# Mutations at the interface between a minibinder and a PadR C-terminal domain protein

Target, a Chloroflexota transcription regulator PadR C-terminal domain-containing protein (possibly one domain of it): METATQIYTTQEVLTSLGYPDPLVAARQQARMILLGRMAHYQAALRRLENRWKCTLDDMRARYTAEGDEDFAADDDFLEWQWYADAMRIVENQLAVLAKS

Starting minibinder, 68 residues: NSNLKISLDEFIAFVKETFKSFFGDDDEDIEEEAEEVAKLLYKFAEEEGITTETLLAFSIITVAALKQ

Folding the sequences together gives this model.
Amino acid sequence: METATQIYTTQEVLTSLGYPDPLVAARQQARMILLGRMAHYQAALRRLENRWKCTLDDMRARYTAEGDEDFAADDDFLEWQWYADAMRIVENQLAVLAKS
Amino acid sequence: NSNLKISLDEFIAFVKETFKSFFGDDDEDIEEEAEEVAKLLYKFAEEEGITTETLLAFSIITVAALKQ
């Protein structure tokens, strides 16, 4: 009886790793994934700011005033907006997960 | 945090190698991004009291998630 082969459940393995509540582990990993995404988005935004030597707001004002004559700028403007929006979303997600 | 058995510089090297594994090493911007990711993750681990073993394992998953 006491000599039976030890069989580990998932819960026993997680507990031995310091995660007796698997939701804590999932939240930590999710927070780390979001931090990685945040750094990726920050790097992309910095590259766009360096390439155009202006802010996103400056770029937006240019398009409302002058129209759309540079298709490379059009692609970068769309990408810039996507990363700025993605940053806002990640910041909100991190705030939600920090409250656990 | 004193619970980390790895220095920041050692962890940066680990994350850079992890980025190379998933993305290749053809782009200098990838190495700079890897360093910034590593700094954020290390600070997070210090603040949360994450063990070195967990930091390393979760960092691999974090970088893999960036590939998507």

The site was mostly helical. Target Met32, Ile33, Leu35, Gly36 and Ala39 formed a nonpolar stretch, flanked by Tyr19, Gln28, Gln29 and Arg31 at one end and His40, Arg46 and Arg47 at the other. The binder faced it with helices 2 and 3 and the loop between them.

All structures were computed, and each effect came from comparing predicted interfaces, not from measurement. Every mutation was in the binder, and each mutant was compared with the parent sequence, the best design up to that point. Mutations came in pairs, so their individual effects could only be inferred.

## Packing along helices 2 and 3

The E33L/F44I mutant was built from the starting sequence and was predicted to be a far weaker binder. Binder Glu33 had hydrogen-bonded to target His40, and binder Phe44 had covered target Arg31, Met32 and Leu35. The mutant could not be placed reliably. Leucine cannot form that hydrogen bond and isoleucine offers less surface than a ring, so either change may have contributed.

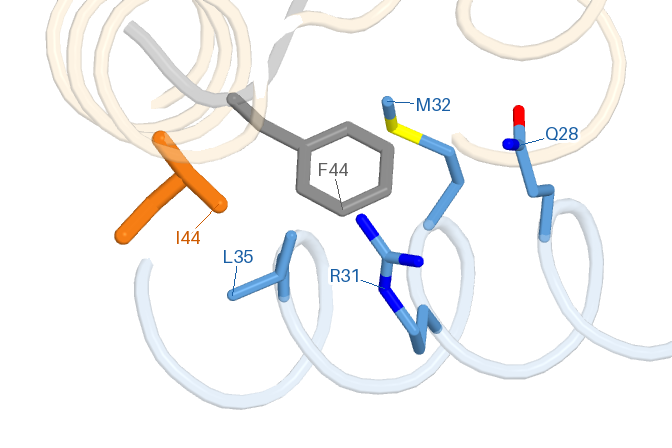
F44I beside target Gln28, Arg31, Met32 and Leu35, with the old side chain in gray, the new one in orange and target residues in blue. The close-ups each come from a single predicted structure, whose polar contacts are dashed; the text counts only contacts that most of the models share.

The L40Y/L66Q pair was predicted to hurt binding. Binder Leu40 had rested on target Ala39, and binder Leu66 on target Arg37. The mutant's position was uncertain, leaving open whether the bulk of tyrosine or the polarity of glutamine was responsible.

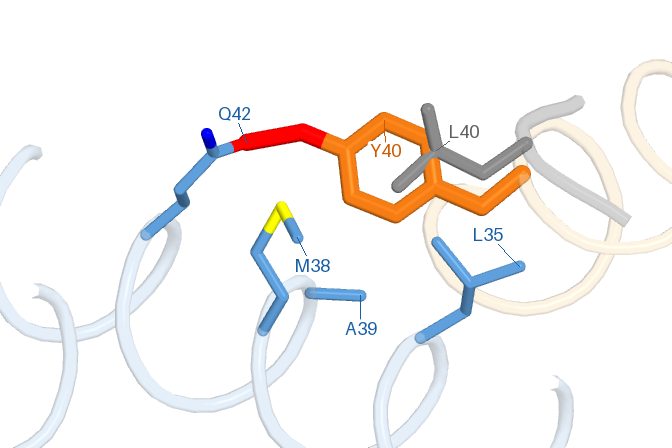
L40Y with target Leu35, Met38, Ala39 and Gln42.

In silico, the affinity of V37F/A65I improved, and this mutant became the parent sequence. Binder Val37 had reached only target Gly36, whereas Phe37 also covered target Leu35 and Ala39. Glycine has no side chain and plausibly left room for the ring. Binder Ile65 met target Ile33, as alanine had. Elsewhere, binder Glu32 gained a salt bridge to target Arg46, and binder Leu40 and Leu41 extended their packing, although binder Thr62 lost contact with target Met32.

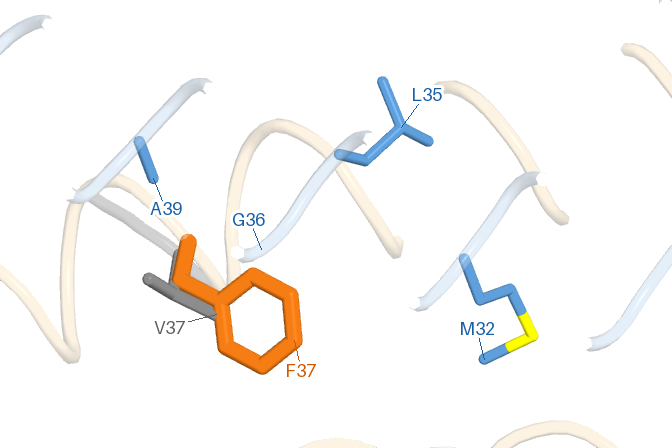
V37F with target Met32, Leu35, Gly36 and Ala39.

Predicted affinity after E48G/F58S was greatly reduced. Binder Glu48 had made a hydrogen bond to target Gln28 and a salt bridge to target Arg31, while binder Phe58 had lain against target Tyr19, Gln29 and Met32. No dependable binding mode emerged, probably because such small replacements could supply neither the charge nor the nonpolar surface.

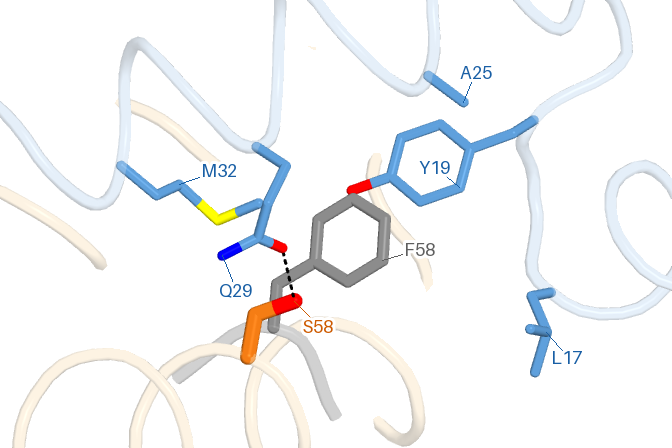
F58S with target Leu17, Tyr19, Ala25, Gln29 and Met32.

The E33R/F37L mutant was modelled as a weaker binder than the parent sequence. Binder Arg33 only grazed target His40, without glutamate's hydrogen bond. Binder Leu37 reached only target Gly36, as valine had, and the neighboring contacts gained with V37F/A65I disappeared. This suggested that the ring had supported them.

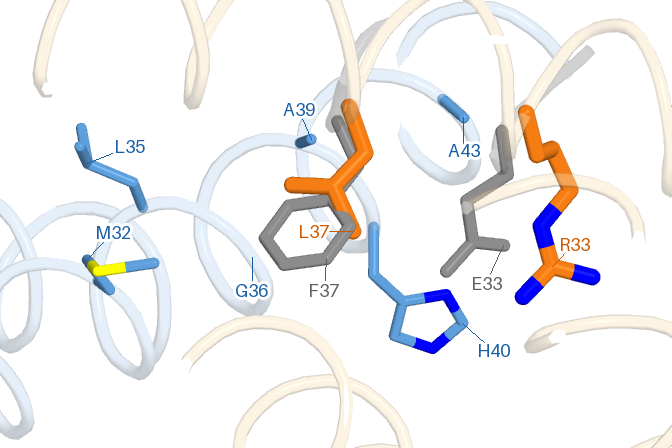
F37L and E33R with target Met32, Leu35, Gly36, Ala39, His40 and Ala43.

## The margins of the site and the contact with target Gln29

E36I/T54Q was predicted to help binding and was carried forward. Binder Glu36 had made only glancing contact with target Arg46, whereas Ile36 packed against target Ala39, Gln42 and Ala43, a surface suited to a nonpolar side chain. Binder Gln54 kept threonine's hydrogen bond to the target Leu17 backbone and its contact with target Tyr19. The new packing at binder position 36 was thus the likelier source of the gain.

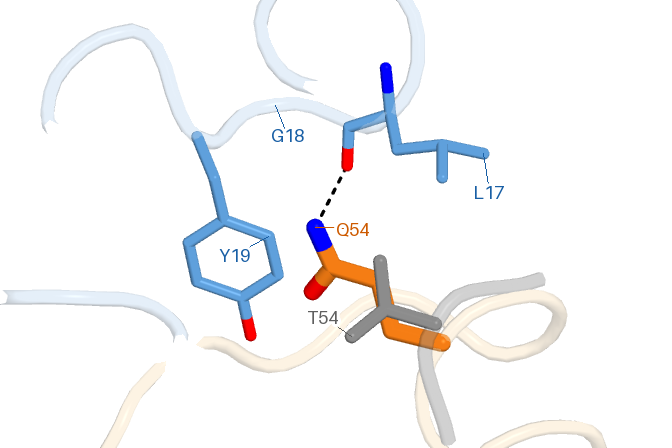
T54Q with target Leu17, Gly18 and Tyr19.

The computed affinity of E33V/T62G declined sharply. Binder Glu33 had hydrogen-bonded to target His40, and binder Thr62 had hydrogen-bonded to target Gln29 while touching target Ile33. The model gave no trustworthy placement. Neither new side chain could replace those bonds, and glycine may also have destabilized helix 3.

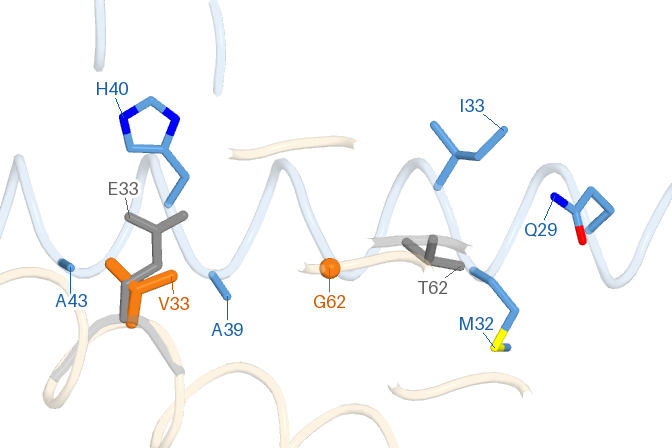
E33V and T62G with target Gln29, Met32, Ile33, Ala39, His40 and Ala43.

After L40D/T62Y, expected affinity was much lower, and the arrangement of the complex was again uncertain. Aspartate put a charge where binder Leu40 had packed on target Met38 and Ala39. Tyrosine retained a hydroxyl but may have been too large for the space binder Thr62 had occupied beside target Gln29 and Ile33.

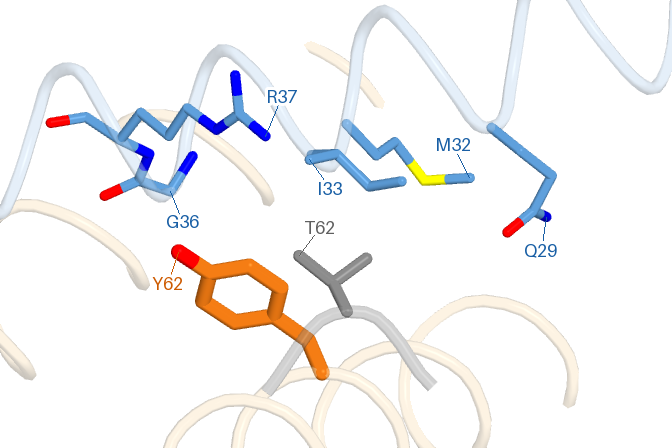
T62Y with target Gln29, Met32, Ile33, Gly36 and Arg37.

## Helix 2 and the polar flanks

The I36D/L40K mutant was predicted to bind far more weakly than the parent sequence. Binder Asp36 traded isoleucine's packing for a salt bridge to target Arg46. Binder Lys40 kept leucine's contacts, reached target Leu35 and hydrogen-bonded to target Gln42, while binder Phe37 lost target Ala39. The new polar bonds apparently did not repay the lost packing and the cost of drawing charges out of water.

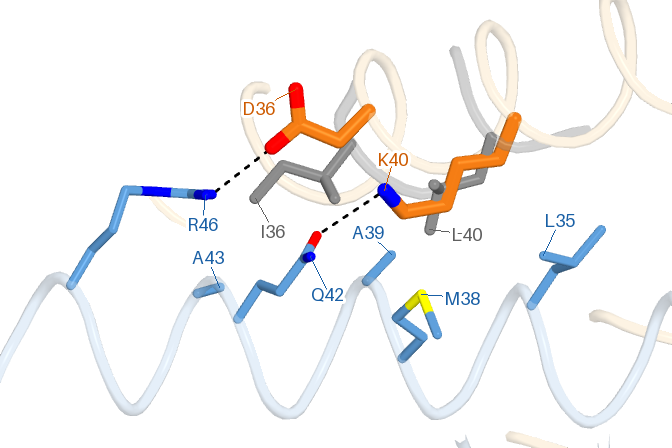
L40K and I36D with target Leu35, Met38, Ala39, Gln42, Ala43 and Arg46.

E32D/I36E hurt predicted binding severely. Binder Asp32, shorter than glutamate, lost the salt bridge to target Arg46 and made no lasting contact. Binder Glu36 merely brushed target Ala39 and Arg46, giving up isoleucine's packing. An acid near an arginine was evidently not enough.

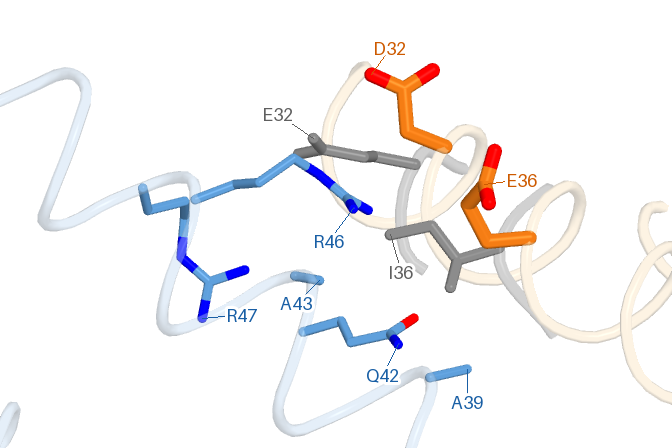
I36E and E32D with target Ala39, Gln42, Ala43, Arg46 and Arg47.

In silico, the affinity of I36T/F44M fell far below that of the parent sequence. Binder Thr36 kept target Ala39 and hydrogen-bonded to target Arg46, but no longer packed on target Gln42 or Ala43. Binder Met44 retained the ring's partners and added target Gln28, while binder Asp29 lost its salt bridge to target Arg47. Reduced nonpolar cover and a more flexible side chain may both have counted, although the contacts did not fully explain so large a drop.

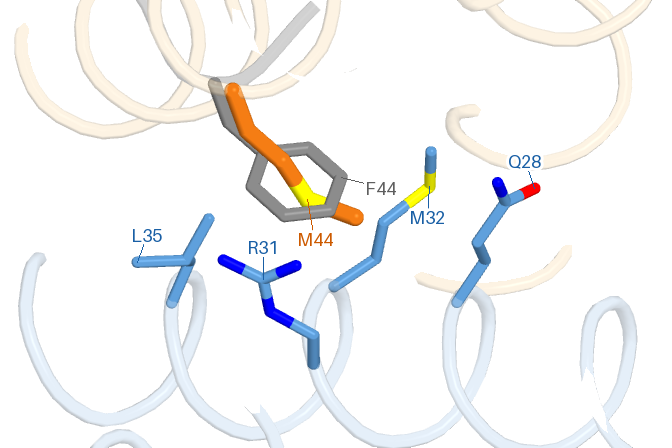
F44M with target Gln28, Arg31, Met32 and Leu35.

Predicted affinity after D29A/Q54N was essentially unchanged, and the parent sequence was kept. Binder Ala29 gave up the salt bridge to target Arg47. Binder Asn54 preserved the hydrogen bond to the target Leu17 backbone but not the packing on target Tyr19. Both lost contacts therefore appeared peripheral.

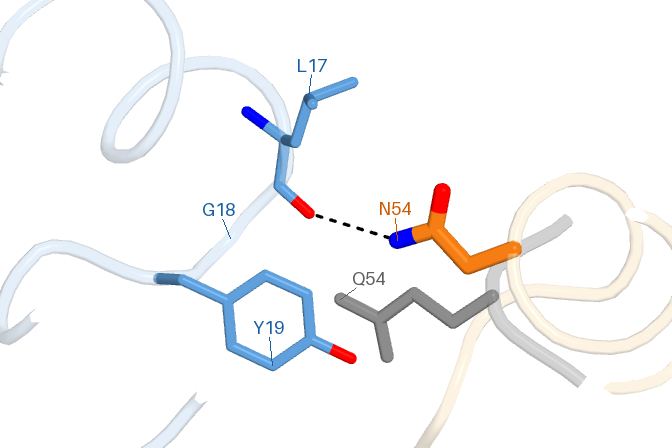
Q54N with target Leu17, Gly18 and Tyr19.

The L40V/F44L mutant was computed to be a much weaker binder. Binder Val40 touched target Leu35 instead of Met38 and Ala39, and binder Leu44 kept target Met32 and Leu35 but lost Arg31. Both side chains remained nonpolar, which suggested that size and shape mattered as well.

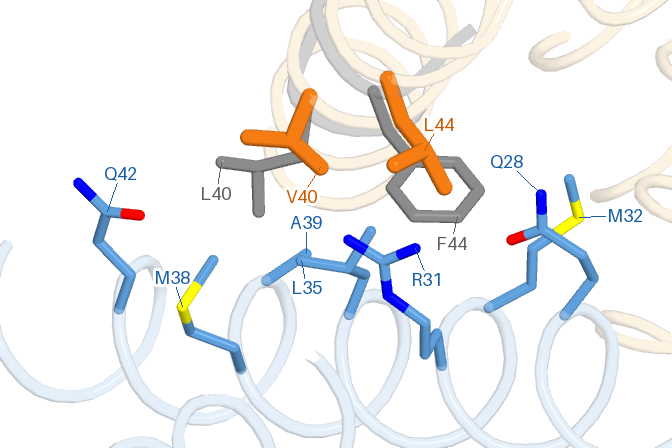
F44L and L40V with target Gln28, Arg31, Met32, Leu35, Met38, Ala39 and Gln42.

I36Y/E48N was expected to impair binding. Binder Tyr36 kept isoleucine's partners and added a hydrogen bond to target Arg46. Binder Asn48 replaced the salt bridge to target Arg31 with a hydrogen bond and lost the bond to target Gln28. The missing charge was the more apparent cause, although a poor fit of tyrosine could not be excluded.

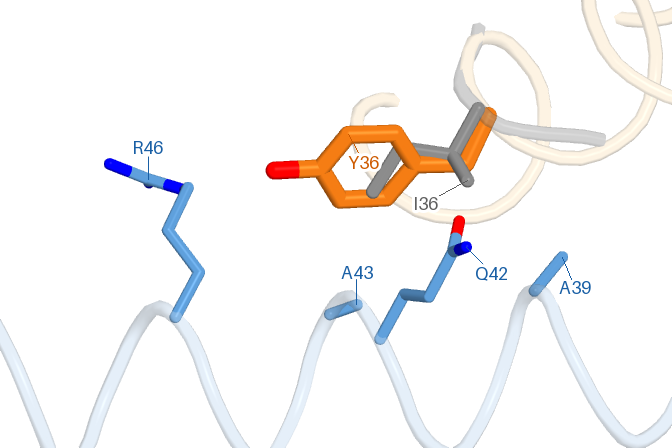
I36Y with target Ala39, Gln42, Ala43 and Arg46.

The modelled affinity of E33D/E48K declined steeply. Binder Asp33 kept the hydrogen bond to target His40 and gained a salt bridge to target Arg47, though it lost glutamate's packing. Binder Lys48 placed a positive charge beside target Arg31, where glutamate had paired with it. That repulsion probably outweighed the gains.

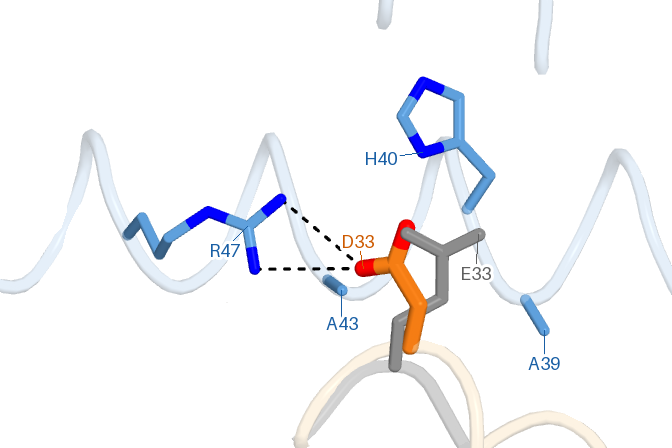
E33D with target Ala39, His40, Ala43 and Arg47.

## The loop and helices around target Met32

Predicted affinity after L41A/I50M was improved, and this mutant became the parent sequence. Binder Ala41 kept leucine's contact with target Met32 but not with Leu35. In the loop, binder Met50 packed on target Gln28, whereas isoleucine had touched Met32. Binder Phe37 exchanged target Ala39 for Met32, and binder Phe44 and Phe58 both reached target Gln28. The smaller residue at binder position 41 may have let the surrounding rings settle closer.

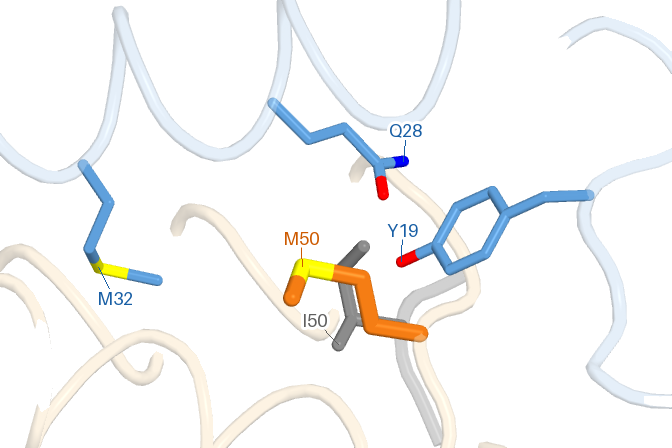
I50M with target Tyr19, Gln28 and Met32.

The L56K/F58L mutant was predicted to bind neither more strongly nor more weakly and was not adopted. Binder position 56 made no persistent target contact with either side chain. Binder Leu58 lost the ring's contact with target Tyr19 but kept target Gln28, Gln29 and Met32, including the backbone hydrogen bond to Gln29. Leucine seemed to supply enough nonpolar bulk here, as serine presumably had not.

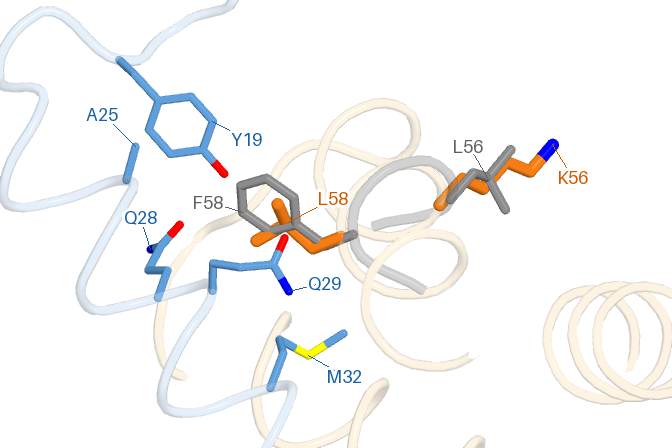
F58L and L56K with target Tyr19, Ala25, Gln28, Gln29 and Met32.

A41K/L66D was predicted to hurt binding greatly. Binder Lys41 kept target Met32, hydrogen-bonded to its backbone and reached target Leu35, but binder Phe37 lost both residues, suggesting crowding. Binder Leu66 had packed on target Gly36 and Arg37, whereas Asp66 scarcely met Gly36 and formed no salt bridge with the arginine.

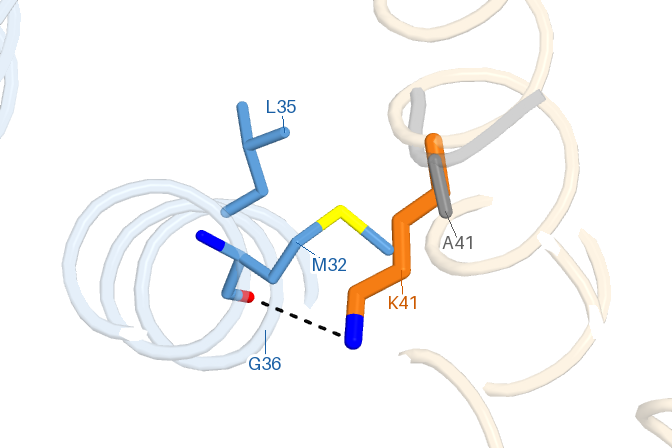
A41K with target Met32, Leu35 and Gly36.

## The complete interface

The best design carried E36I, V37F, L41A, I50M, T54Q and A65I. Its interface was modelled with confidence, and its predicted binding was far better than that of the starting sequence.

Final sequence: NSNLKISLDEFIAFVKETFKSFFGDDDEDIEEEAEIFAKLAYKFAEEEGMTTEQLLAFSIITVAILKQ

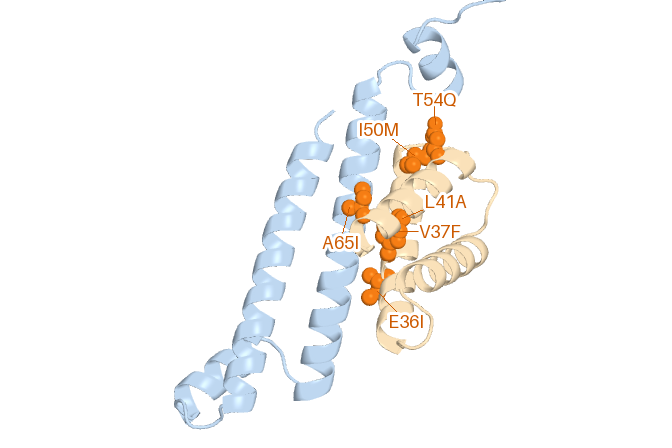
The whole final complex, with the target in pale blue, the binder in pale orange and side chains that differ from the start as orange spheres.

Within the limits of paired mutations, the predictions favored a close-fitting nonpolar face on binder helix 2: Ile36 against target Ala39 and Ala43, Phe37 over target Gly36, Leu40 against target Met38, and Phe44 across target Arg31, Met32 and Leu35. A small residue at binder position 41 was favored together with Met50. On helix 3, the preferred set was phenylalanine or leucine at 58, a compact hydrogen-bonding threonine at 62, and nonpolar Ile65 and Leu66.

Around this core, the models favored binder glutamates at 48, 33 and 32, facing target Arg31, His40 and Arg46 respectively. Binder positions 29, 54 and 56 appeared more tolerant. The predictions argued against charges at binder positions 36, 40, 41 and 66, smaller replacements for binder Phe37 or Phe44, and a positive charge beside target Arg31, even in mutants that gained a new hydrogen bond or salt bridge.